# Changing a minibinder against YtxJ

The target is the bacillithiol system redox-active protein YtxJ, from Flavobacteriaceae.

Target sequence: MGLWDKLLGKEHETGREPDKPVFWKPLTERTQLDEIEAASYQQTQVIFKHSVSCGISSMAKRRFEKTAGDLADQIRFHLLVIQHHRDLSNEIATRFQVWHESPQLLVLKDGKVVTHASHWQIEGVALDTYQ

Starting binder sequence: NRQKEVDQNMKSILRNLERVERKMRKTDDPKEQMGLISTAIDLLEWVLDVVEKNPVNRKLFRQIMKVIRRLSKRAKGDKKFQRLFRLIKKRYYQ

Computed backbone of the complex, before any changes:
């Protein structure tokens, strides 16, 4: 168990159980990106670009999950693992004209990225304002 | 064409590394610097992935190496950055 696992704390060490778990749909194919873009006209979509080699990314994802679960019925959540899908990670940056960062959160509505945040700034995104 | 895709990836990496460098020069915030190093590490991992699997345009690789060398000075204390840089240098000089 690495330092990052201890610093991030497992869910049992946080003292708060999520009301609803965030279901991360794996984002692995370019056709899914087309589907996400289209679906964003009906329902807010979130893409989380996750790095498996970076403790900041694991921490950011976990902290995001704590507040995002309250919106799990209203927002769709997609997880891209950067190391596994670099071409797709690059396609997101070029299609939506958002410079790549690692980790990175993108919120999509009406076919556009309406906000994005990176690193520790991810926790500060007020998702409830983008429903 | 596979080689066109490799060149496009290398150009994208180069542009992103240059942006990271520009942002690092503009901020004194240590948390912002740490986040920018995290992004740089991801880009170095991307460089390694490309060059281990494909022949690469020598001019583009040289341009990428120049930016990484400059970033390395700002990331002296980051063991992961330095390890990745050593691996990339090994590929570049072979």
């Amino acid at each position: 168990m690495g330092l990052w696992d201890k610093l991030l704390g497992k869910e049992h060490e946080t003292g708060r159980e999520p009301d609803k778990p965030v279901f991360w749909k794996p984002l692995t194919e370019r056709t899914q990106l087309d589907e996400i873009e289209a679906a964003s006209y009906q329902q807010t979509q979130v893409i989380f670009k996750h790095s498996v080699s970076c403790g900041i990314s694991s921490m950011a994802k976990r902290r995001f999950e704590k507040t995002a679960g309250d919106l799990a019925d209203q927002i769709r959540f997609h997880l891209l693992v950067i190391q596994h899908h670099r071409d797709l990670s690059n396609e997101i940056a070029t299609r939506f004209q958002v410079w790549h960062e690692s980790p990175q959160l993108l919120v999509l509505k009406d076919g556009k990225v309406v906000t994005h945040a990176s690193h520790w700034q991810i926790e500060g995104v007020a998702l409830d304002t983008y429903q | 064409n596979r080689q066109k895709e490799v060149d496009q990836n290398m150009k994208s990496i180069l542009r992103n590394l240059e942006r990271v460098e520009r942002k690092m020069r503009k901020t004194d915030d240590p948390k912002e610097q740490m986040g920018l190093i995290s992004t740089a590490i991801d880009l170095l991992e991307w460089v390694l992935d490309v060059v281990e699997k494909n022949p690469v345009n020598r001019k583009l690789f040289r341009q990428i190496m120049k930016v990484i060398r400059r970033l390395s000075k700002r990331a002296k204390g980051d063991k992961k950055f330095q390890r990745l840089f050593r691996l990339i240098k090994k590929r570049y000089y072979q």

Every structure and binding outcome here is a computational prediction, and none comes from an assay.

1. R15A and T39D replace the binder's Arg15, which rests on the target's Trp99, and Thr39, which touches the target's Glu101 and hydrogen-bonds to its His119 and Ser102 backbone. Gain, loss, or wash? A large predicted loss. No reliable binding pose emerges, and with both changes made together, neither can take the blame alone.

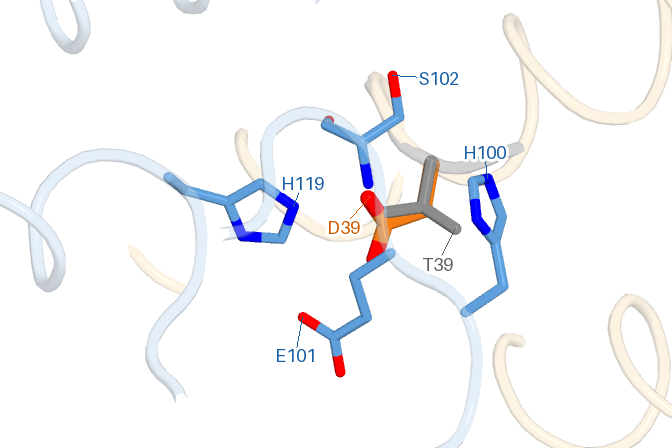
T39D overlaid on the earlier pose near target Glu101, Ser102 and His119, with the old side chain gray, the new one orange and target residues blue. The close-ups each come from a single predicted structure, whose polar contacts are dashed; only those that persist from model to model count as bonds in the text.

2. The binder's Asn9 hydrogen-bonds to target Asp87, while its Asp42 forms a salt bridge with target Arg86, hydrogen-bonds to His100 and touches Ser102. After N9Q and D42F, does the binder attach better? No, it is predicted to attach far less well, and its placement becomes uncertain. Phenylalanine can supply neither the charge nor the hydrogen bond of Asp42, a plausible cause.

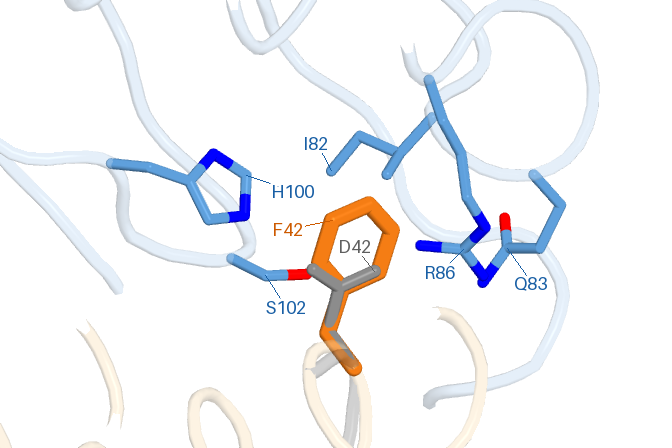
D42F overlaid on the earlier pose near target Arg86, His100 and Ser102.

3. N16A trims a binder residue lying against target Trp99, and T39W enlarges the threonine that bonds to target Ser102 and His119. Does this design bind more tightly than the running best? No, predicted binding is much weaker, with no dependable pose. Tryptophan may be too bulky for the threonine's place.

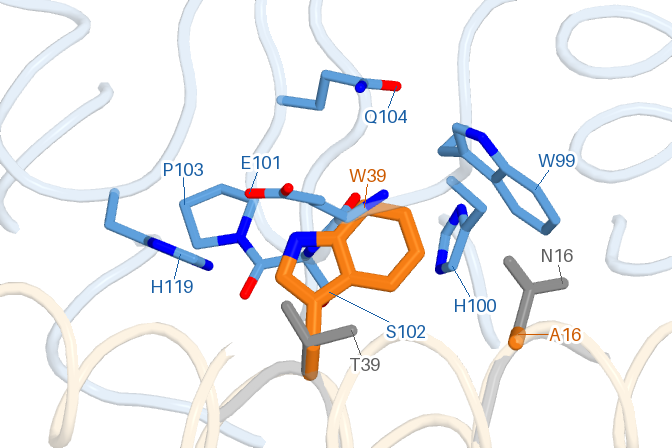
T39W and N16A overlaid on the earlier pose near target Trp99, Glu101 and His119.

4. R15A shortens the arginine on target Trp99, and W46Y replaces a tryptophan lying against target Arg86 and Asn90. Could the pair boost binding? Yes, the prediction improves, and this becomes the running best. Ala15 still touches Trp99, while Tyr46 keeps the Arg86 contact and hydrogen-bonds to Asn90, so a ring with a polar tip may suit this spot. The binder's Asn16 also gains a bond to the target's His100 backbone, though its Ser12 loses one to Asn90.

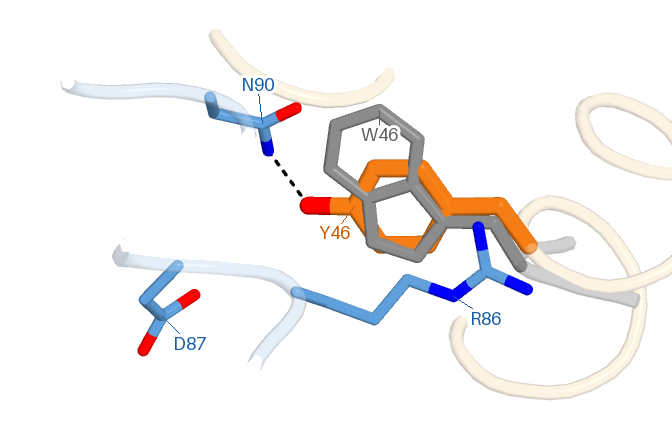
W46Y beside target Arg86, Asp87 and Asn90.

5. T39D alters the threonine beside target Glu101, Ser102 and His119, and P55K alters a loop proline with no lasting target contact. Do they tend to improve or spoil binding? They spoil it badly in the prediction. The binder sits differently, with Asp39 now bonding to the target's Ser53, Gln83 and Arg86, and Lys55 making no stable contact. Those new bonds apparently do not make up for the original arrangement.

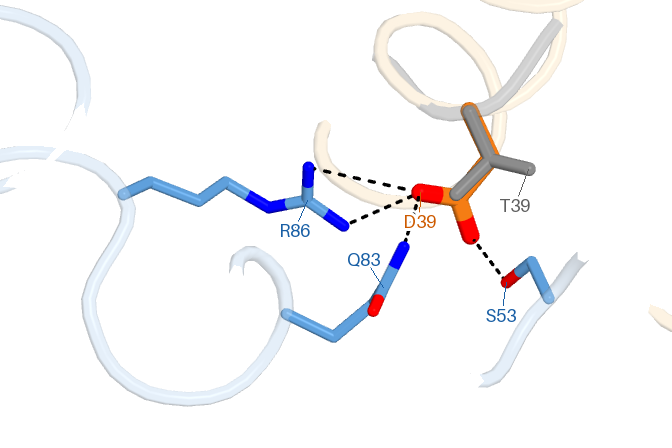
T39D near target Ser53, Gln83 and Arg86, with the old binder overlaid on the new pose.

6. Suppose T39D and D42A are introduced, replacing the binder's partners for target His119 and Arg86, respectively. What happens? Predicted binding weakens sharply, and no convincing complex forms. Alanine cannot keep the salt bridge, and an acid three positions away may be no substitute.

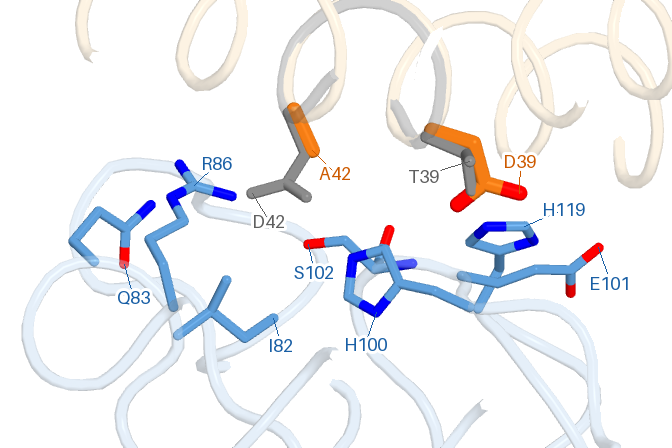
D42A and T39D overlaid on the earlier pose near target Arg86, His100, Glu101 and His119.

7. K23H replaces a lysine paired with target Glu101, and Y46L replaces the tyrosine on target Arg86 and Asn90. A quick check: gain, loss, or wash? A heavy predicted loss, without a trustworthy pose. Histidine is mostly uncharged and leucine has no ring or hydroxyl, so both contacts may suffer.

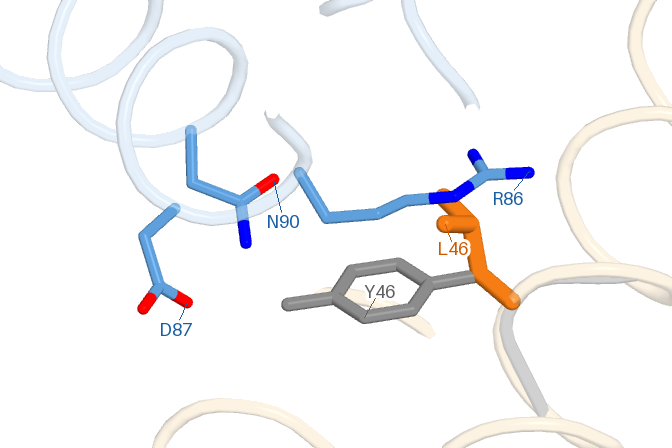
Y46L overlaid on the earlier pose near target Arg86 and Asn90.

8. D29Y changes a loop residue that grazes target Trp120, while D42G and Y46S change two residues that hold target Arg86. Does the binder attach better? No, far less well in the model, which cannot place it with confidence. Much of the support around Arg86 is removed, and glycine may also loosen the binder's second helix.

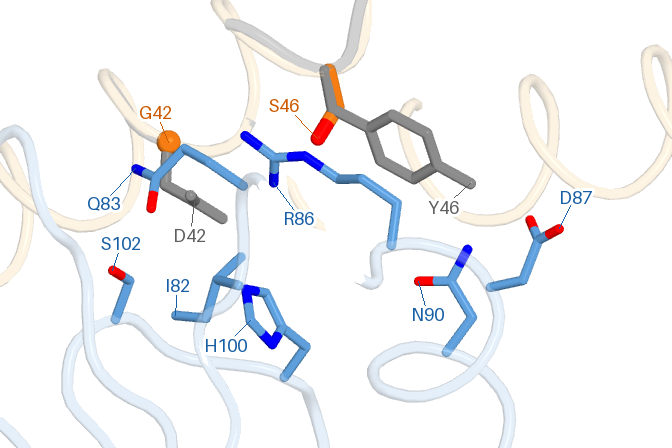
D42G and Y46S overlaid on the earlier pose near target Arg86, Asn90 and His100.

9. The binder's Arg19 lies on target Trp99 and pairs with Glu101, and its Gly35 makes a backbone hydrogen bond to target His119. With R19M and G35Q, is binding tighter than in the running best? No, it is predicted to be much weaker. Met19 keeps only Trp99, and Gln35 presses against target Ser118 and His119. The binder's Asn9, Ser12 and Ser38 gain hydrogen bonds, but its Thr39 and Tyr46 lose bonds to His119 and Asn90. With Lys23 also letting go, both salt bridges to Glu101 vanish, which may be the main cost.

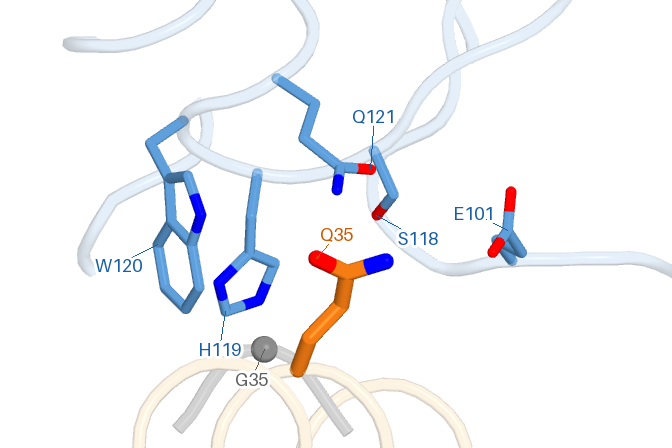
G35Q beside target Ser118, His119 and Trp120.

10. A15M and K31R alter the binder residues resting on target Trp99 and Trp120, respectively. Could they boost binding? No, predicted binding stays about level, so neither is kept. Each new side chain lies on the same tryptophan as before, suggesting that extra length adds little here.

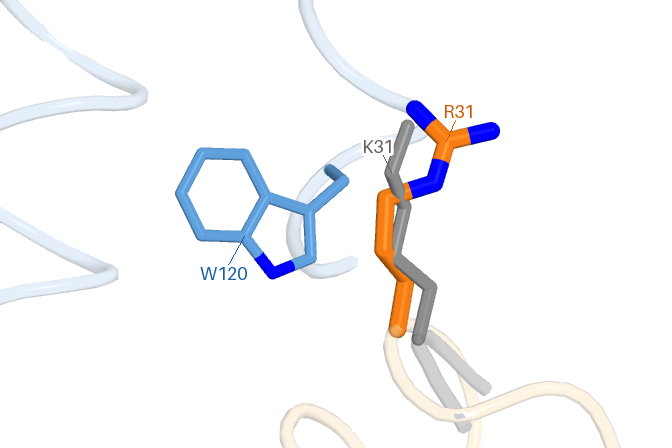
K31R beside target Trp120.

11. R19I replaces the arginine on target Trp99 and Glu101, D42E lengthens the acid paired with target Arg86, and K80Q replaces a lysine that hydrogen-bonds to target Ser53. Do these improve or spoil binding? They are predicted to weaken it. Glu42 keeps the aspartate's contacts and adds target Ile82, but Ile19 retains only Trp99 and Gln80 just brushes Ser53. The binder's Asn16 also loses its contacts. The missing polar bonds probably outweigh the added packing.

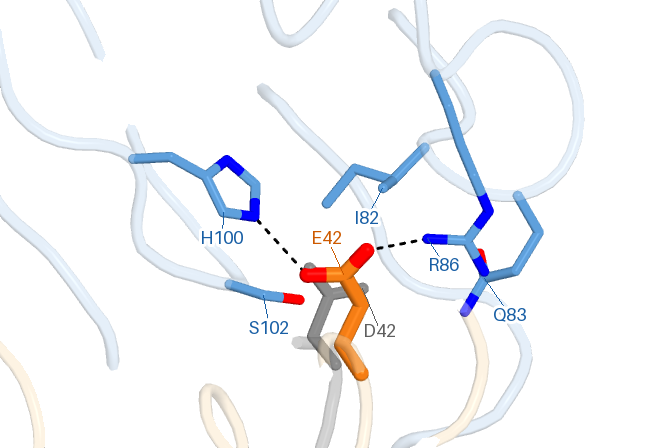
D42E among target Ile82, Arg86, His100 and Ser102.

12. Suppose N16M replaces the asparagine on target Trp99 and His100, and D42W the aspartate between target Arg86, His100 and Ser102. What follows? Predicted binding falls steeply, and the pose is unresolved. A large, uncharged ring seems poorly suited to the aspartate's polar site, though Asn16's hydrogen bond is given up too.

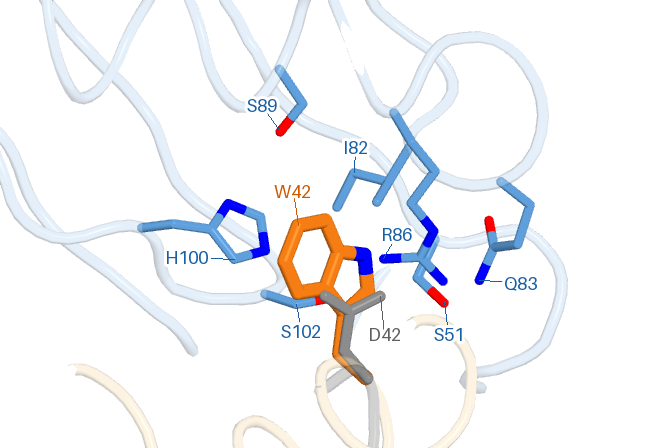
D42W overlaid on the earlier pose near target Arg86, His100 and Ser102.

13. K31M, T39S and E45R alter the lysine on target Trp120, the threonine by target Ser102 and His119, and a glutamate bonded to target Ser53, Gln83 and Arg86. Gain, loss, or wash? A large predicted loss, with no credible docking. The charge reversal is the natural suspect, since it would face Arg86 with another arginine.

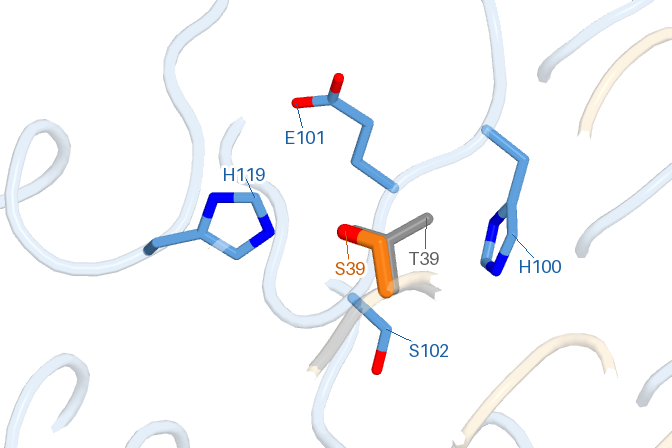
T39S overlaid on the earlier pose near target Glu101, Ser102 and His119.

14. The binder's Ala15 touches target Trp99, and its Lys80 bonds to both the backbone and side chain of target Ser53. After A15E and K80R, does it attach better? No, it is predicted to attach far less well. Glu15 still touches Trp99, and Arg80 keeps only the backbone bond. That small difference does not readily explain so large a drop.

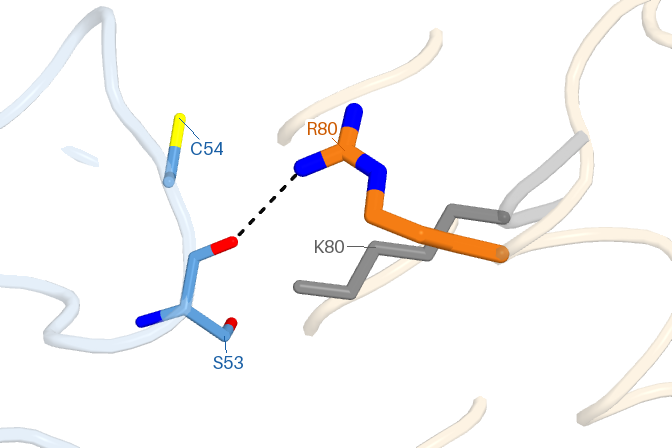
K80R beside target Ser53 and Cys54.

15. M34Q and L43V change residues that skim target Ile56 and His100, and K80R changes the lysine on target Ser53. Does this design bind more tightly than the running best? No, modelled binding is far weaker, and the binder finds no clear position. K80R features in a second poor design, though again not alone.

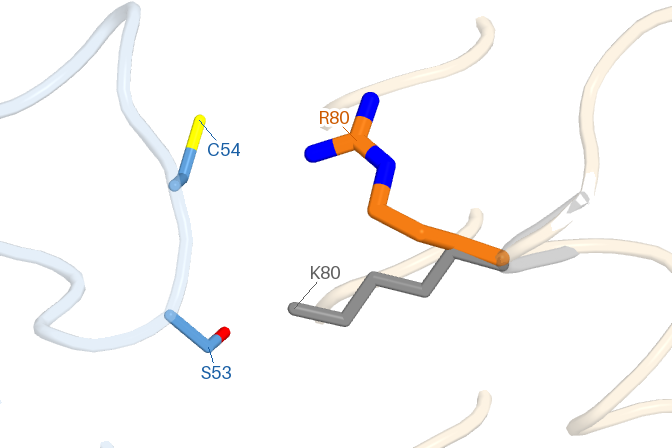
K80R overlaid on the earlier pose near target Ser53 and Cys54.

16. N16F replaces the asparagine on target Trp99 and His100, L36N a leucine glancing off target His119, and E45N the glutamate bonded to target Ser53, Gln83 and Arg86. Could they boost binding? No, they are expected to reduce it greatly, leaving the pose in doubt. Losing Glu45's charge beside Arg86 is one likely contributor.

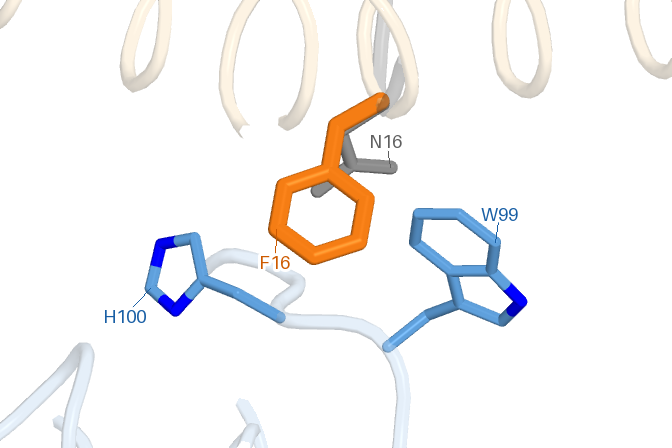
N16F overlaid on the earlier pose near target Trp99 and His100.

17. R25K changes a residue with no lasting target contact, T39D the threonine by target Glu101, Ser102 and His119, and L43Q a leucine that grazes target His100. Do they improve or spoil binding? They improve it in the prediction, and all three join the running best. Asp39 keeps the threonine's hydrogen bonds and packs against His119, despite sitting near the like-charged Glu101. Lys25 and Gln43 add no contacts. The binder's Asp42 gains a backbone bond to target Arg86, while its Asn16 loses the one to His100. T39D appeared in three much poorer designs, so its effect seems to depend on the accompanying changes, in ways the contacts do not explain.

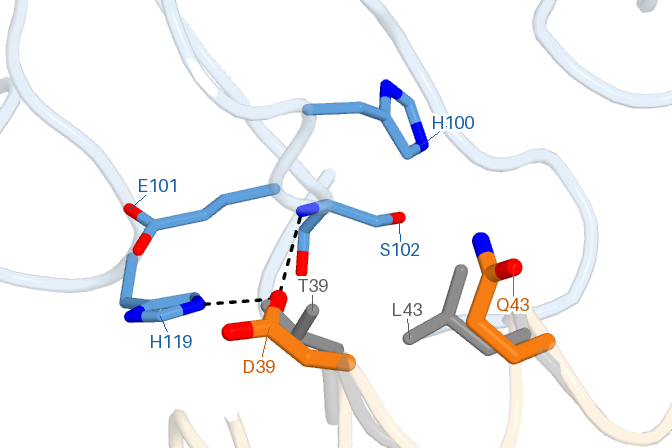
T39D and L43Q beside target His100, Glu101, Ser102 and His119.

18. Suppose E18R, V20I and R83K are introduced, at binder positions with no sustained target contact. What happens to binding? The prediction shows little change, and none is carried forward. The new residues make no lasting contact either, which probably explains it.

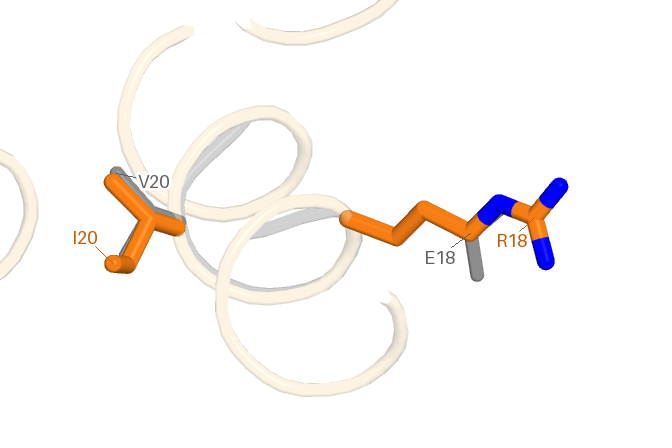
E18R and V20I, with no target residue close enough to draw.

19. S12I replaces a serine that has no stable target contact in the running best, and S38I one that hydrogen-bonds to the target's Ser102 backbone. Gain, loss, or wash? A predicted gain, and both are kept. Ile12 lies against target Asn90, and Ile38 against target Ile56 and Trp120. The binder's Met34 now packs against Trp120 too, and its Lys80 picks up a hydrogen bond to target Ser53. Covering the nonpolar patch plausibly repays the serine's lost bond, though the two changes share the credit.

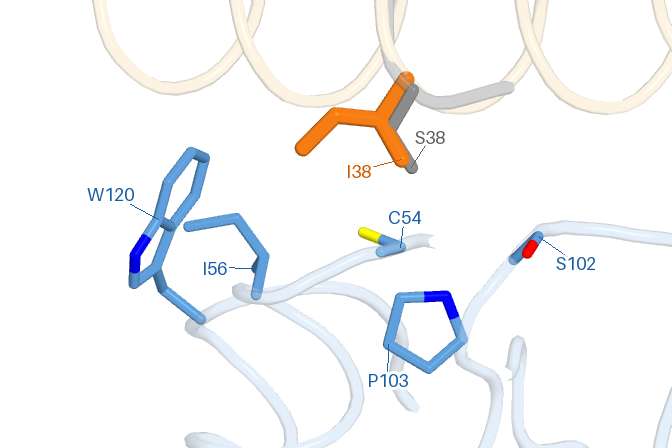
S38I among target Ile56, Ser102 and Trp120.

Design 19 is the overall best, with a confidently modelled interface and predicted binding far better than the start. It carries S12I, R15A, R25K, S38I, T39D, L43Q and W46Y.

Final binder sequence: NRQKEVDQNMKIILANLERVERKMKKTDDPKEQMGLIIDAIDQLEYVLDVVEKNPVNRKLFRQIMKVIRRLSKRAKGDKKFQRLFRLIKKRYYQ

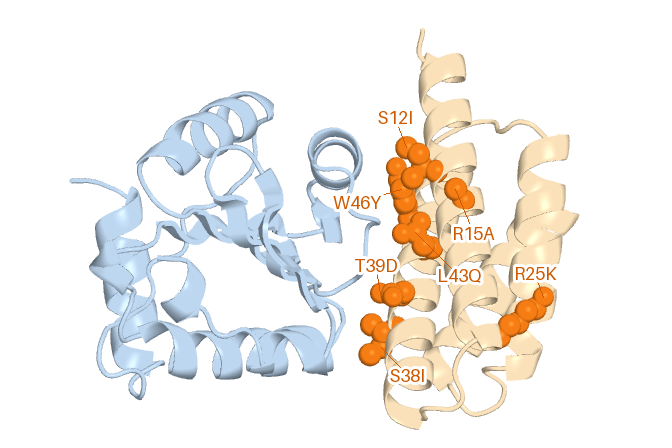
The final complex, with the target pale blue, the binder pale orange and side chains that differ from the start as orange spheres.

So what does YtxJ want from a binder? Every design changed several residues, so single-position lessons are inferences. The binder's second helix carries most of the interface. There the predictions favor acids at 42 and 45 around target Arg86, and tyrosine at 46 to lie on Arg86 and bond to Asn90. Position 39 suits a compact polar residue that bonds to target Ser102 and His119: threonine, or aspartate in the right company. Gly35 offers its backbone to His119, while Ile38, Met34 and Lys31 cover target Trp120, with Ile38 also reaching Ile56.

On the first helix, the predictions favor positive charges at 19 and 23 for target Glu101 and isoleucine at 12 against Asn90. Alanine at 15 is enough to touch target Trp99. On the fourth helix, lysine at 80 is the preferred partner for target Ser53.

The predictions argue against removing or reversing the charges facing target Arg86 and Glu101, putting large rings at binder positions 39 or 42, and giving up the ring at 46. Designs that enlarge Gly35 or replace Lys80 also fare poorly.